Q: How does a binder grip a mostly helical surface where greasy side chains lie among charged and polar ones? The site is on an arthropod protein annotated as heat shock protein 75 kDa, mitochondrial-like, and the design is a 69-residue minibinder.

Target sequence: IFIIITFFFVGDDSLKRSEINDLSAWIKEKLGDKVAAVTATSRLESHPCVVTVEEMAAARHFIRTQSHSVSEDRRYAILQPKFEINPKHPIIKKMYTLMGTNPVLGELLAKQLFANSMVGAGLVEDPRTLLTSMNDLLVKALEKH

Starting binder: QRRERREYLRFMRRIKRVFEREGDREEARRQDRRFGRYFRRLIRRGRRRGGRRRDDDEEDEEELDEIIA

Predicted complex (target, then binder):
């Protein structure tokens, strides 16, 4: 009974192609040079997004051995991450709505999802850097209008 | 496995270009040494399987040498 009330639902309805294009371009604008591309993927079922790089093992080796000696801009130029979004995921669909209704919150969400995906890919040397951005996101999400 | 090695060489070339474009030759050499050691371990692991891998190994080692030259 307790579990029935709290289940998550990932619907089959996807953003339309035009909505995917608009959202992907908007995310690319907000993330800037940190990503090489923002694209949609159908291969994720339960996850909203993922980051990939062309050679993950080499990239992880680079991060483990060199990241404190390399500027952030240089690191992204080397990694060239691709940010892949799931157009069926509720978070991604909500982000599309936020583009028009609350773009400050939408931008914080996109940045947080990207940062989380970078940690999940093993491409971040210190995941504690996520704490400030997550708190900013929570503050903005809890604001009243 | 050979595809993995070629992708790794492409990553090494990108690192080298980024550091050289910014003029940091010492860091580029440090990167070459670290990734070169790892790449040679990949080649040695492949040799245990036999076959005509020696010719491929020589080509890949030549490309590595070209990158780190």
């Amino acid at each position: 009974i307790f579990i029935i009330i709290t289940f998550f639902f990932v619907g089959d309805d996807s953003l339309k192609r035009s909505e995917i294009n608009d959202l992907s371009a908007w995310i690319k604008e907000k993330l800037g040079d940190k990503v090489a591309a923002v694209t949609a993927t159908s291969r994720l079922e339960s996850h909203p997004c993922v980051v990939t790089v062309e050679e993950m093992a080499a990239a992880r080796h680079f991060i483990r051995t060199q990241s404190h000696s390399v500027s952030e801009d240089r690191r992204y130029a080397i990694l060239q991450p691709k940010f892949e979004i799931n157009p069926k995921h509720p978070i991604i669909k909500k982000m599309y709505t936020l583009m028009g209704t609350n773009p400050v919150l939408g931008e914080l969400l996109a940045k947080q999802l990207f940062a989380n995906s970078m940690v999940g890919a093993g491409l971040v040397e210190d995941p504690r850097t996520l704490l400030t951005s997550m708190n900013d996101l929570l503050v903005k999400a809890l604001e009243k209008h | 496995q050979r595809r993995e090695r070629r992708e790794y060489l492409r990553f090494m070339r990108r690192i080298k270009r980024v550091f050289e474009r910014e003029g940091d030759r010492e860091e580029a050499r440090r990167q070459d040494r670290r990734f070169g050691r790892y790449f040679r371990r990949l080649i040695r692991r492949g040799r245990r399987r036999g076959g005509r891998r020696r010719d491929d190994d020589e080509e890949d080692e030549e490309e590595l040498d070209e990158i780190i030259a």

A: In general, it has to cover the nonpolar patches while leaving nearby charges either paired or in water. Every structure and binding change here is a computational prediction, not an observation. Each design is compared with the parent, meaning the best one so far.

Q: What does I15M do in the binder's first helix? The starting design has no reliable placement, so I15 has no known partners.

A: It is predicted to bind more tightly and becomes the parent. The binder now docks, with M15 against target F62 and I78. Flexible, unbranched methionine may fit this nonpolar patch better than isoleucine.

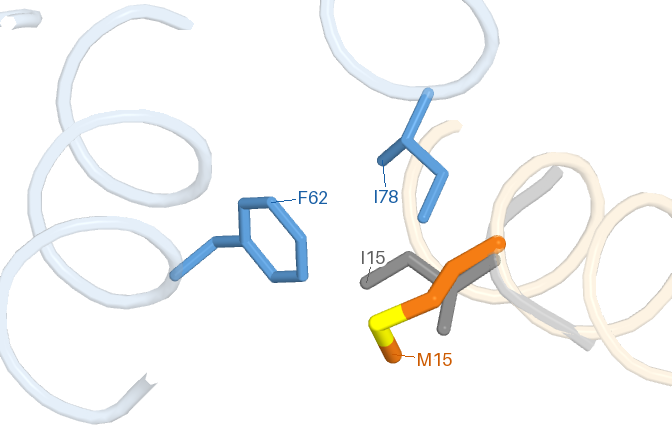
I15M beside target F62 and I78, with the old side chain gray, the new one orange and target residues blue. Only one of the repeated predictions is pictured each time, with dashes for its possible hydrogen bonds; the text follows the consensus of the predictions, so the two can differ.

Q: Binder R14 hydrogen-bonds to the backbone of target I78 and lies against Q80. How does R14N fare?

A: It is inferior by the score, and the docking becomes uncertain. Asparagine is probably too short to reach that backbone, and it lacks arginine's charge.

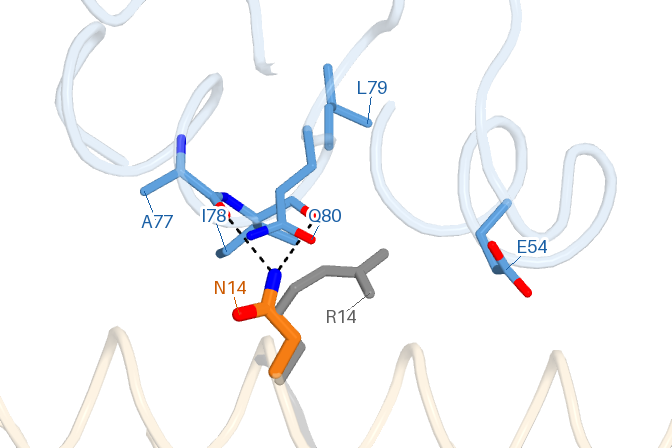
R14N with target E54, A77, I78, L79 and Q80.

Q: And M15F, replacing the methionine that meets target F62 and I78?

A: Predicted binding is weaker, with no dependable pose. Isoleucine also does poorly here, so greasiness alone seems insufficient: a rigid ring may not fit where methionine can bend.

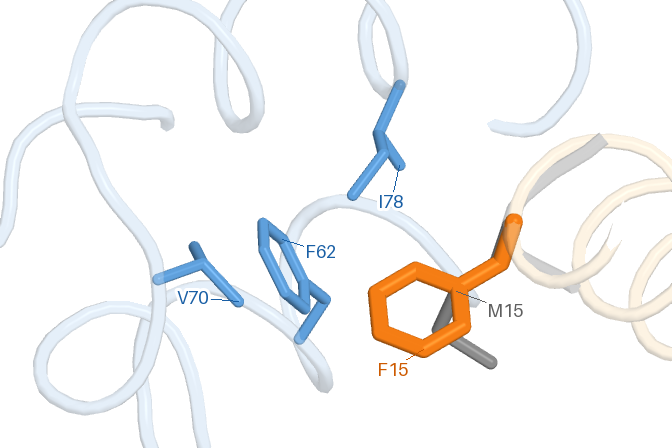
M15F near target F62, V70 and I78.

Q: What about E4N with E7N? Binder E4 grazes target E55, and E7 rests against it, like charge beside like charge.

A: The score is essentially unchanged, so the parent stays. N4 still grazes E55, while N7 meets E54 and E55. Removing the apparent repulsion brings no net benefit, perhaps because water already screens it.

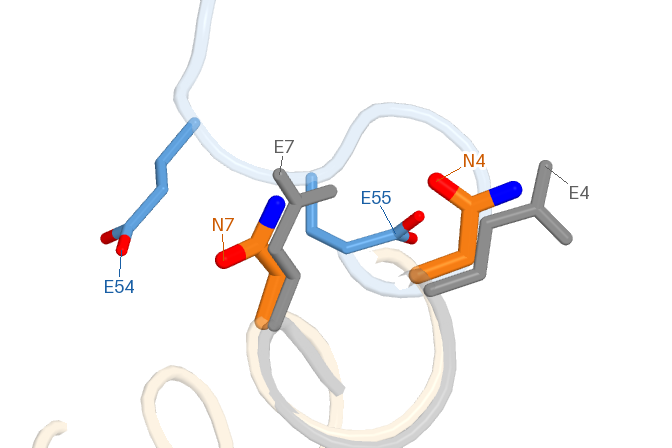
E4N and E7N with target E54 and E55.

Q: Binder V18 nestles against target R74, A77 and I78. What follows from V18Q?

A: The design is predicted to bind more weakly and has no trustworthy placement. A longer, polar side chain probably suits this largely nonpolar pocket poorly.

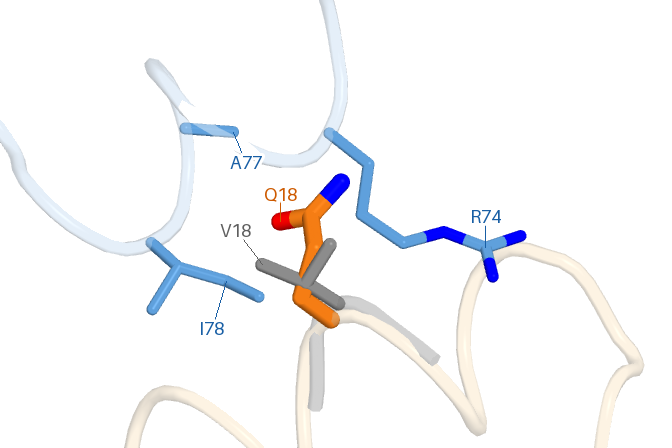
V18Q among target R74, A77 and I78.

Q: In the binder's second helix, R34 only brushes target T65 and Q66. How does R34L compare?

A: It is superior by the score and is carried forward. L34 just skims Q66. Elsewhere, binder R10 gains contact with target E55, and binder E22 stops resting against target R74. Leucine's own slight contact hardly explains the gain.

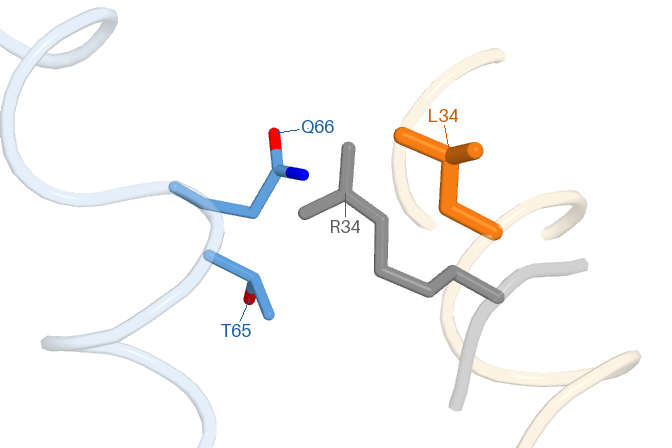
R34L beside target T65 and Q66.

Q: What happens with E27Q, where the binder's glutamate lightly touches target S69 and R74?

A: The score stays about level, and the mutation is not kept. Q27 grazes Q66, S69 and V70, while binder R10 loses its contact with target E55. The charge at position 27 appears to matter little.

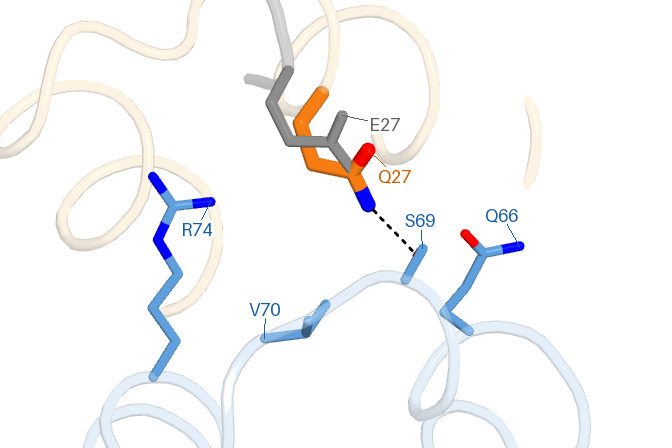
E27Q with target Q66, S69, V70 and R74.

Q: Binder F11 sits among target E55, A58, A59, F62 and I78. What does F11W do?

A: This design is predicted to bind far more weakly, and its pose is no longer credible. Phenylalanine is already well enclosed, so the larger indole probably crowds the site.

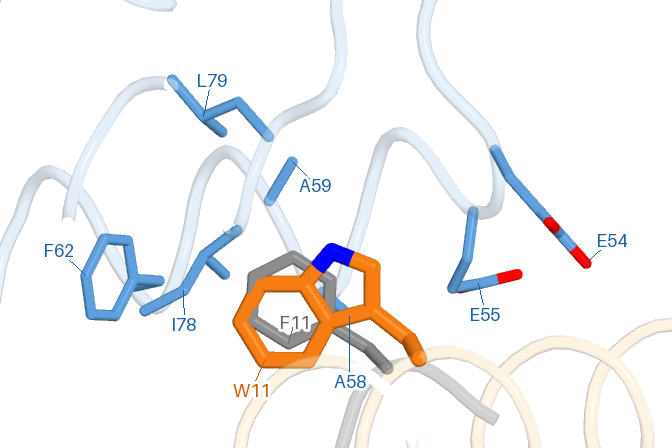
F11W amid target E54, E55, A58, A59, F62, I78 and L79.

Q: How do E22A and G46D fare together? Binder E22 forms a salt bridge with target R74, and G46 has no lasting target contact.

A: Predicted binding tightens, making this the new parent. A22 only brushes R74, D46 has no steady partner, and binder F19 gains contact with target V70. The salt bridge is evidently dispensable in this pairing, but neither mutation can be credited alone.

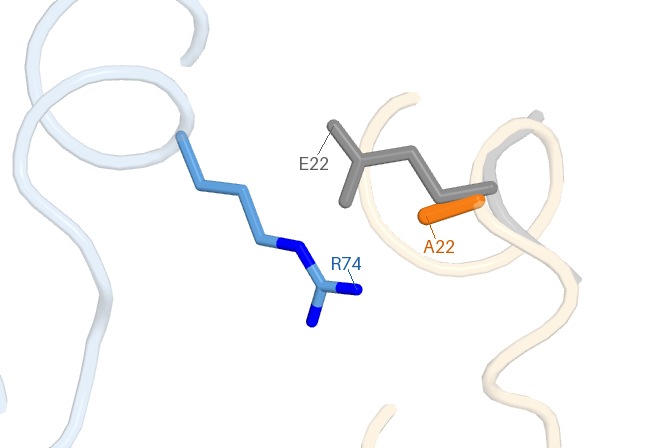
E22A next to target R74.

Q: In this parent, binder R14 forms a salt bridge with target E55 while still bonding to the I78 backbone and touching Q80. What about R14Q?

A: It is far inferior by the score. Q14 hydrogen-bonds to the A77 backbone and leans on I78, but the salt bridge is gone. Both amides tried here do worse, suggesting that the position needs arginine's reach and positive charge.

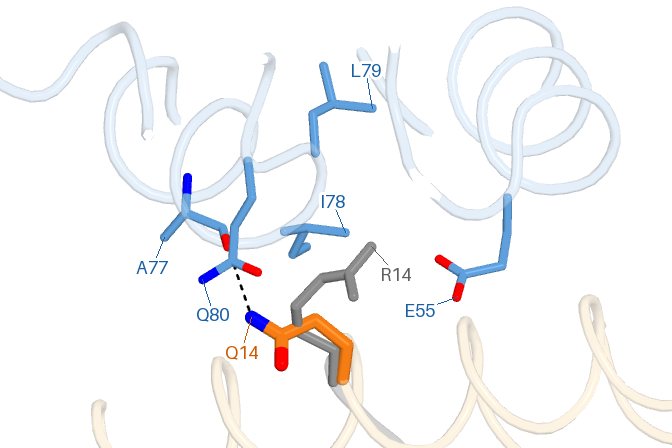
R14Q with target E55, A77, I78, L79 and Q80.

Q: E7K reverses the charge of a binder residue lying against target E55. What is the result?

A: Predicted binding hardly changes, and the parent stands. K7 lies against target E54. Binder F19 and A22 gain contacts with target F62 and R74, and binder E27 bonds to the target's S67 backbone. However, binder R10 loses its salt bridge and packing with E55, and binder E4 leaves target A57. These shifts may cancel out.

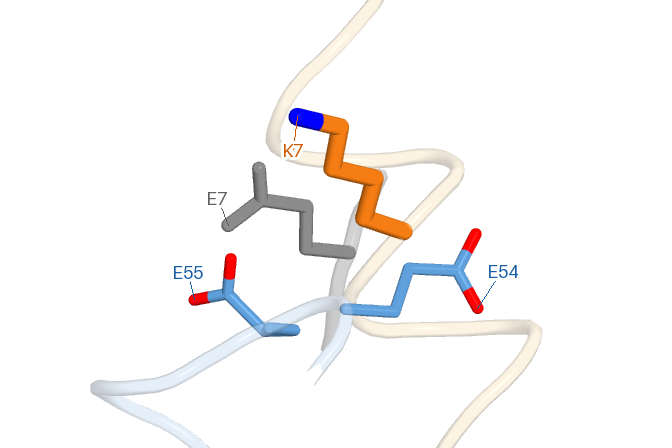
E7K beside target E54 and E55.

Q: What does E27Q do in the current parent, where E27 has no consistent target contact?

A: It makes no real difference to the score and is set aside. Q27 hydrogen-bonds to target S69, while binder E4 and R10 lose their packing with target A57 and E55. An extra hydrogen bond need not give a net gain.

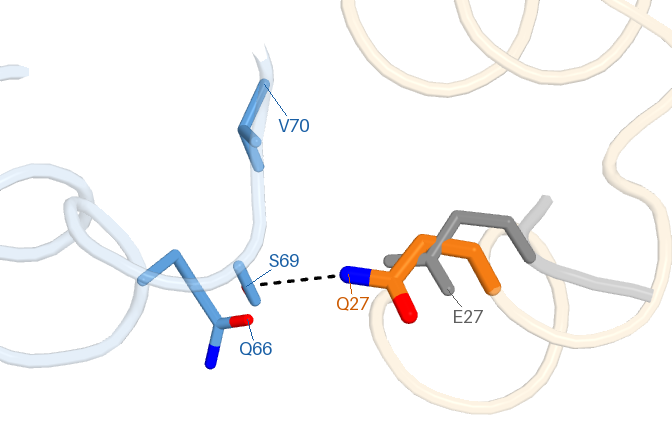
E27Q near target Q66, S69 and V70.

Q: D24, in the loop between the binder's helices, forms a salt bridge with target R74. How does D24W turn out?

A: The prediction is for much weaker binding, with no settled docking. Tryptophan removes the charge pair and adds bulk to a short turn, and either could be responsible.

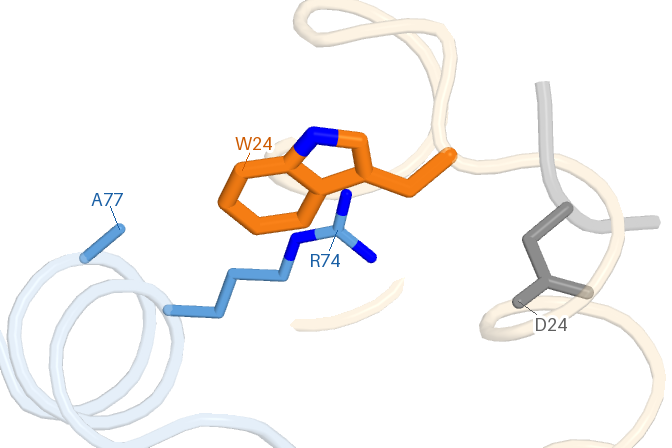
D24W with target R74 and A77.

Q: And E4A, shortening the binder side chain that rests on target A57?

A: By the score, it is inferior. A4 merely grazes target E55. Binder A22 gains contact with target R74, but binder R10 loses its packing and salt bridge with E55. Alanine may be too short to steady this end of the helix, although the earlier design containing N4 holds level.

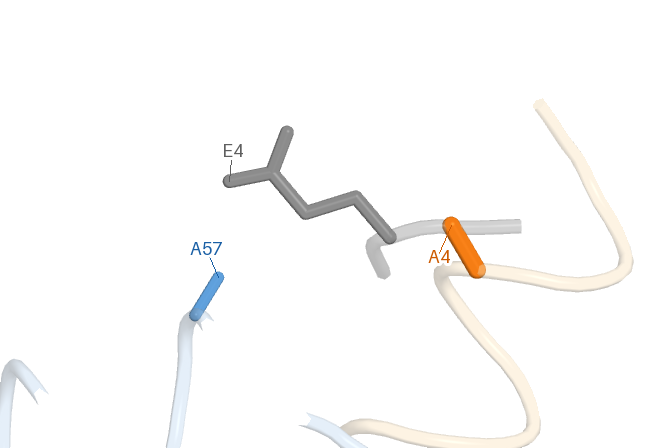
E4A near target A57.

Q: What comes of E7V plus L34D? Binder E7 contacts target E55, and L34 now lies against target Q66.

A: The pair is predicted to bind more weakly. V7 meets E54 and E55, and D34 touches and hydrogen-bonds to target H61. Binder A22, E27 and F35 gain contacts with target R74, S67 and A58, respectively, while binder E4 loses A57 and R10 loses its hold on E55, salt bridge included. Valine and aspartate both favor helices less than the residues they replace, which may contribute, but their effects cannot be separated.

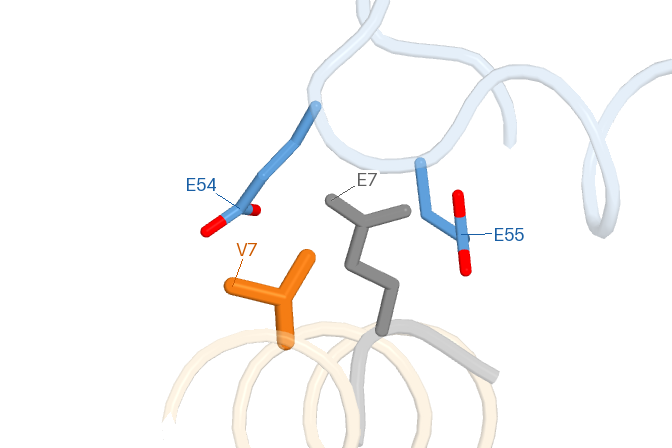
E7V beside target E54 and E55.

Q: How does F11W fare in this parent, with F11 still surrounded by target E55, A58, A59, F62 and I78?

A: It is inferior by the score. This time the binder stays docked, and W11 keeps all those partners and adds L79. Touching more of the target is not the same as fitting it, and in both parents the pocket seems better sized for phenylalanine.

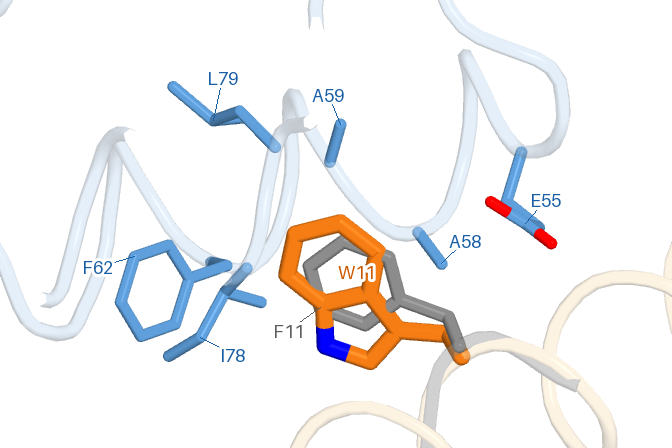
F11W among target E55, A58, A59, F62, I78 and L79.

Q: Binder Q31 lies against target Q66 and hydrogen-bonds to it. What does Q31S do?

A: It is predicted to bind more tightly and takes over as parent. S31 only skims Q66, which now touches binder F19 and bonds to the backbone of binder E27 in place of R30. Binder A22 gains target R74 as F19 loses it, and binder E4 leaves target A57. The smaller serine may give Q66 room to settle against the binder.

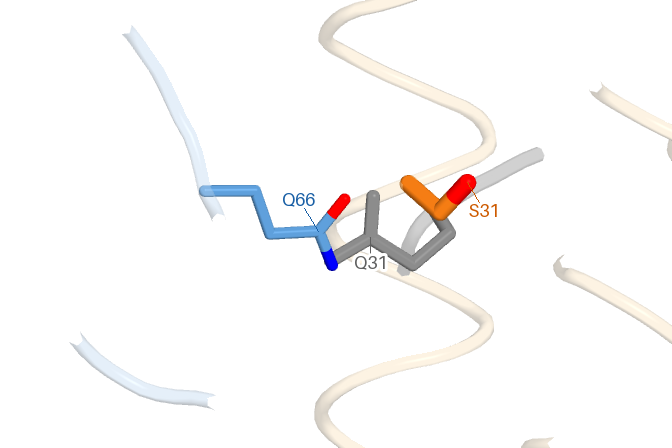
Q31S next to target Q66.

Q: Binder Y8 hydrogen-bonds to the backbone of target A57 and contacts A57, A58 and H61. What about Y8H?

A: This design is superior by the score and is kept. H8 makes only glancing contact with A58, while binder E4 regains A57. The smaller ring might let the helix seat more comfortably, but the contacts do not clearly account for the improvement.

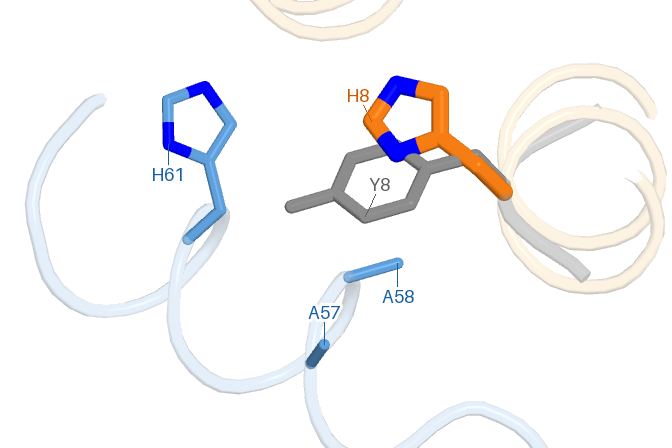
Y8H with target A57, A58 and H61.

Q: And R49A, at a position in the binder's second helix with no stable target contact?

A: Predicted binding is about the same, so the parent is retained. A49 has no steady partner either, consistent with a position outside the interface.

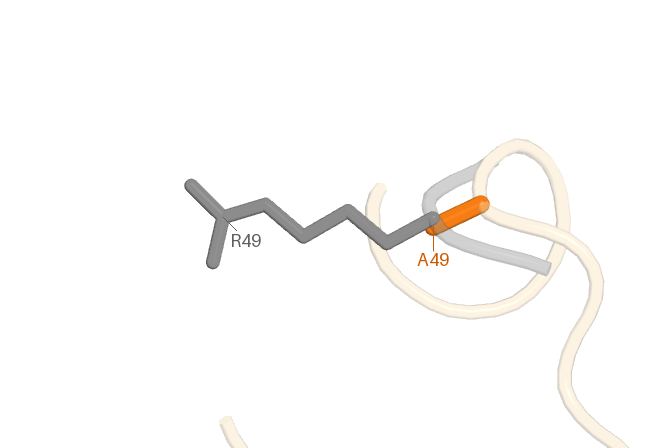
R49A, with no target residue close enough to be drawn.

Q: Which design is best overall?

A: The one carrying Y8H, I15M, E22A, Q31S, R34L and G46D. It is far superior to the start by the score, and its interface is predicted with confidence.

Final binder: QRRERREHLRFMRRMKRVFERAGDREEARRSDRLFGRYFRRLIRRDRRRGGRRRDDDEEDEEELDEIIA

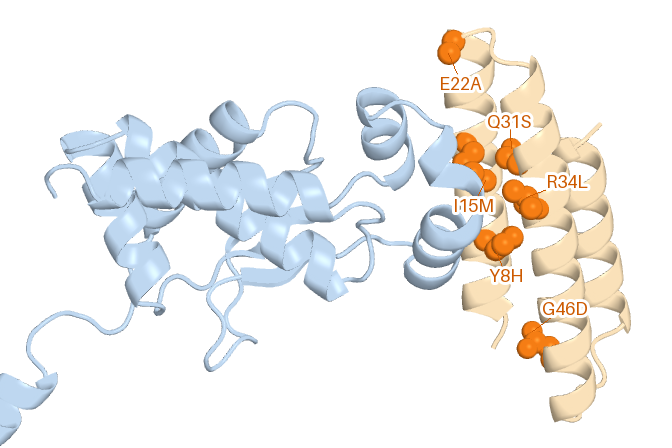
The whole final complex, with the target pale blue, the binder pale orange and side chains that differ from the start as orange spheres.

Q: What does this target want from a binder?

A: The predictions favor a well-fitted nonpolar stripe on the binder's first helix: phenylalanine at 11 and flexible methionine at 15 over target F62 and I78, with compact valine at 18 against R74, A77 and I78. Binder F19 extends the stripe toward target Q66 and V70.

Complementary charges flank it. Binder R14 pairs with target E55 and reaches the I78 backbone, and binder D24 pairs with target R74. Binder R10 also bridges to target E54 and E55, though it is never varied.

On the second helix, binder E27 and R30 hydrogen-bond along target T65, Q66 and S69, L34 covers T65 and Q66, and the unvaried F35 and Y38 meet H61. The predictions prefer serine to glutamine at binder position 31, leucine to arginine at 34 and histidine to tyrosine at 8, while tolerating changes of charge at 7 and 27. They disfavor tryptophan at 11 or 24, isoleucine or phenylalanine at 15, neutral amides at 14 or 18, and alanine at 4.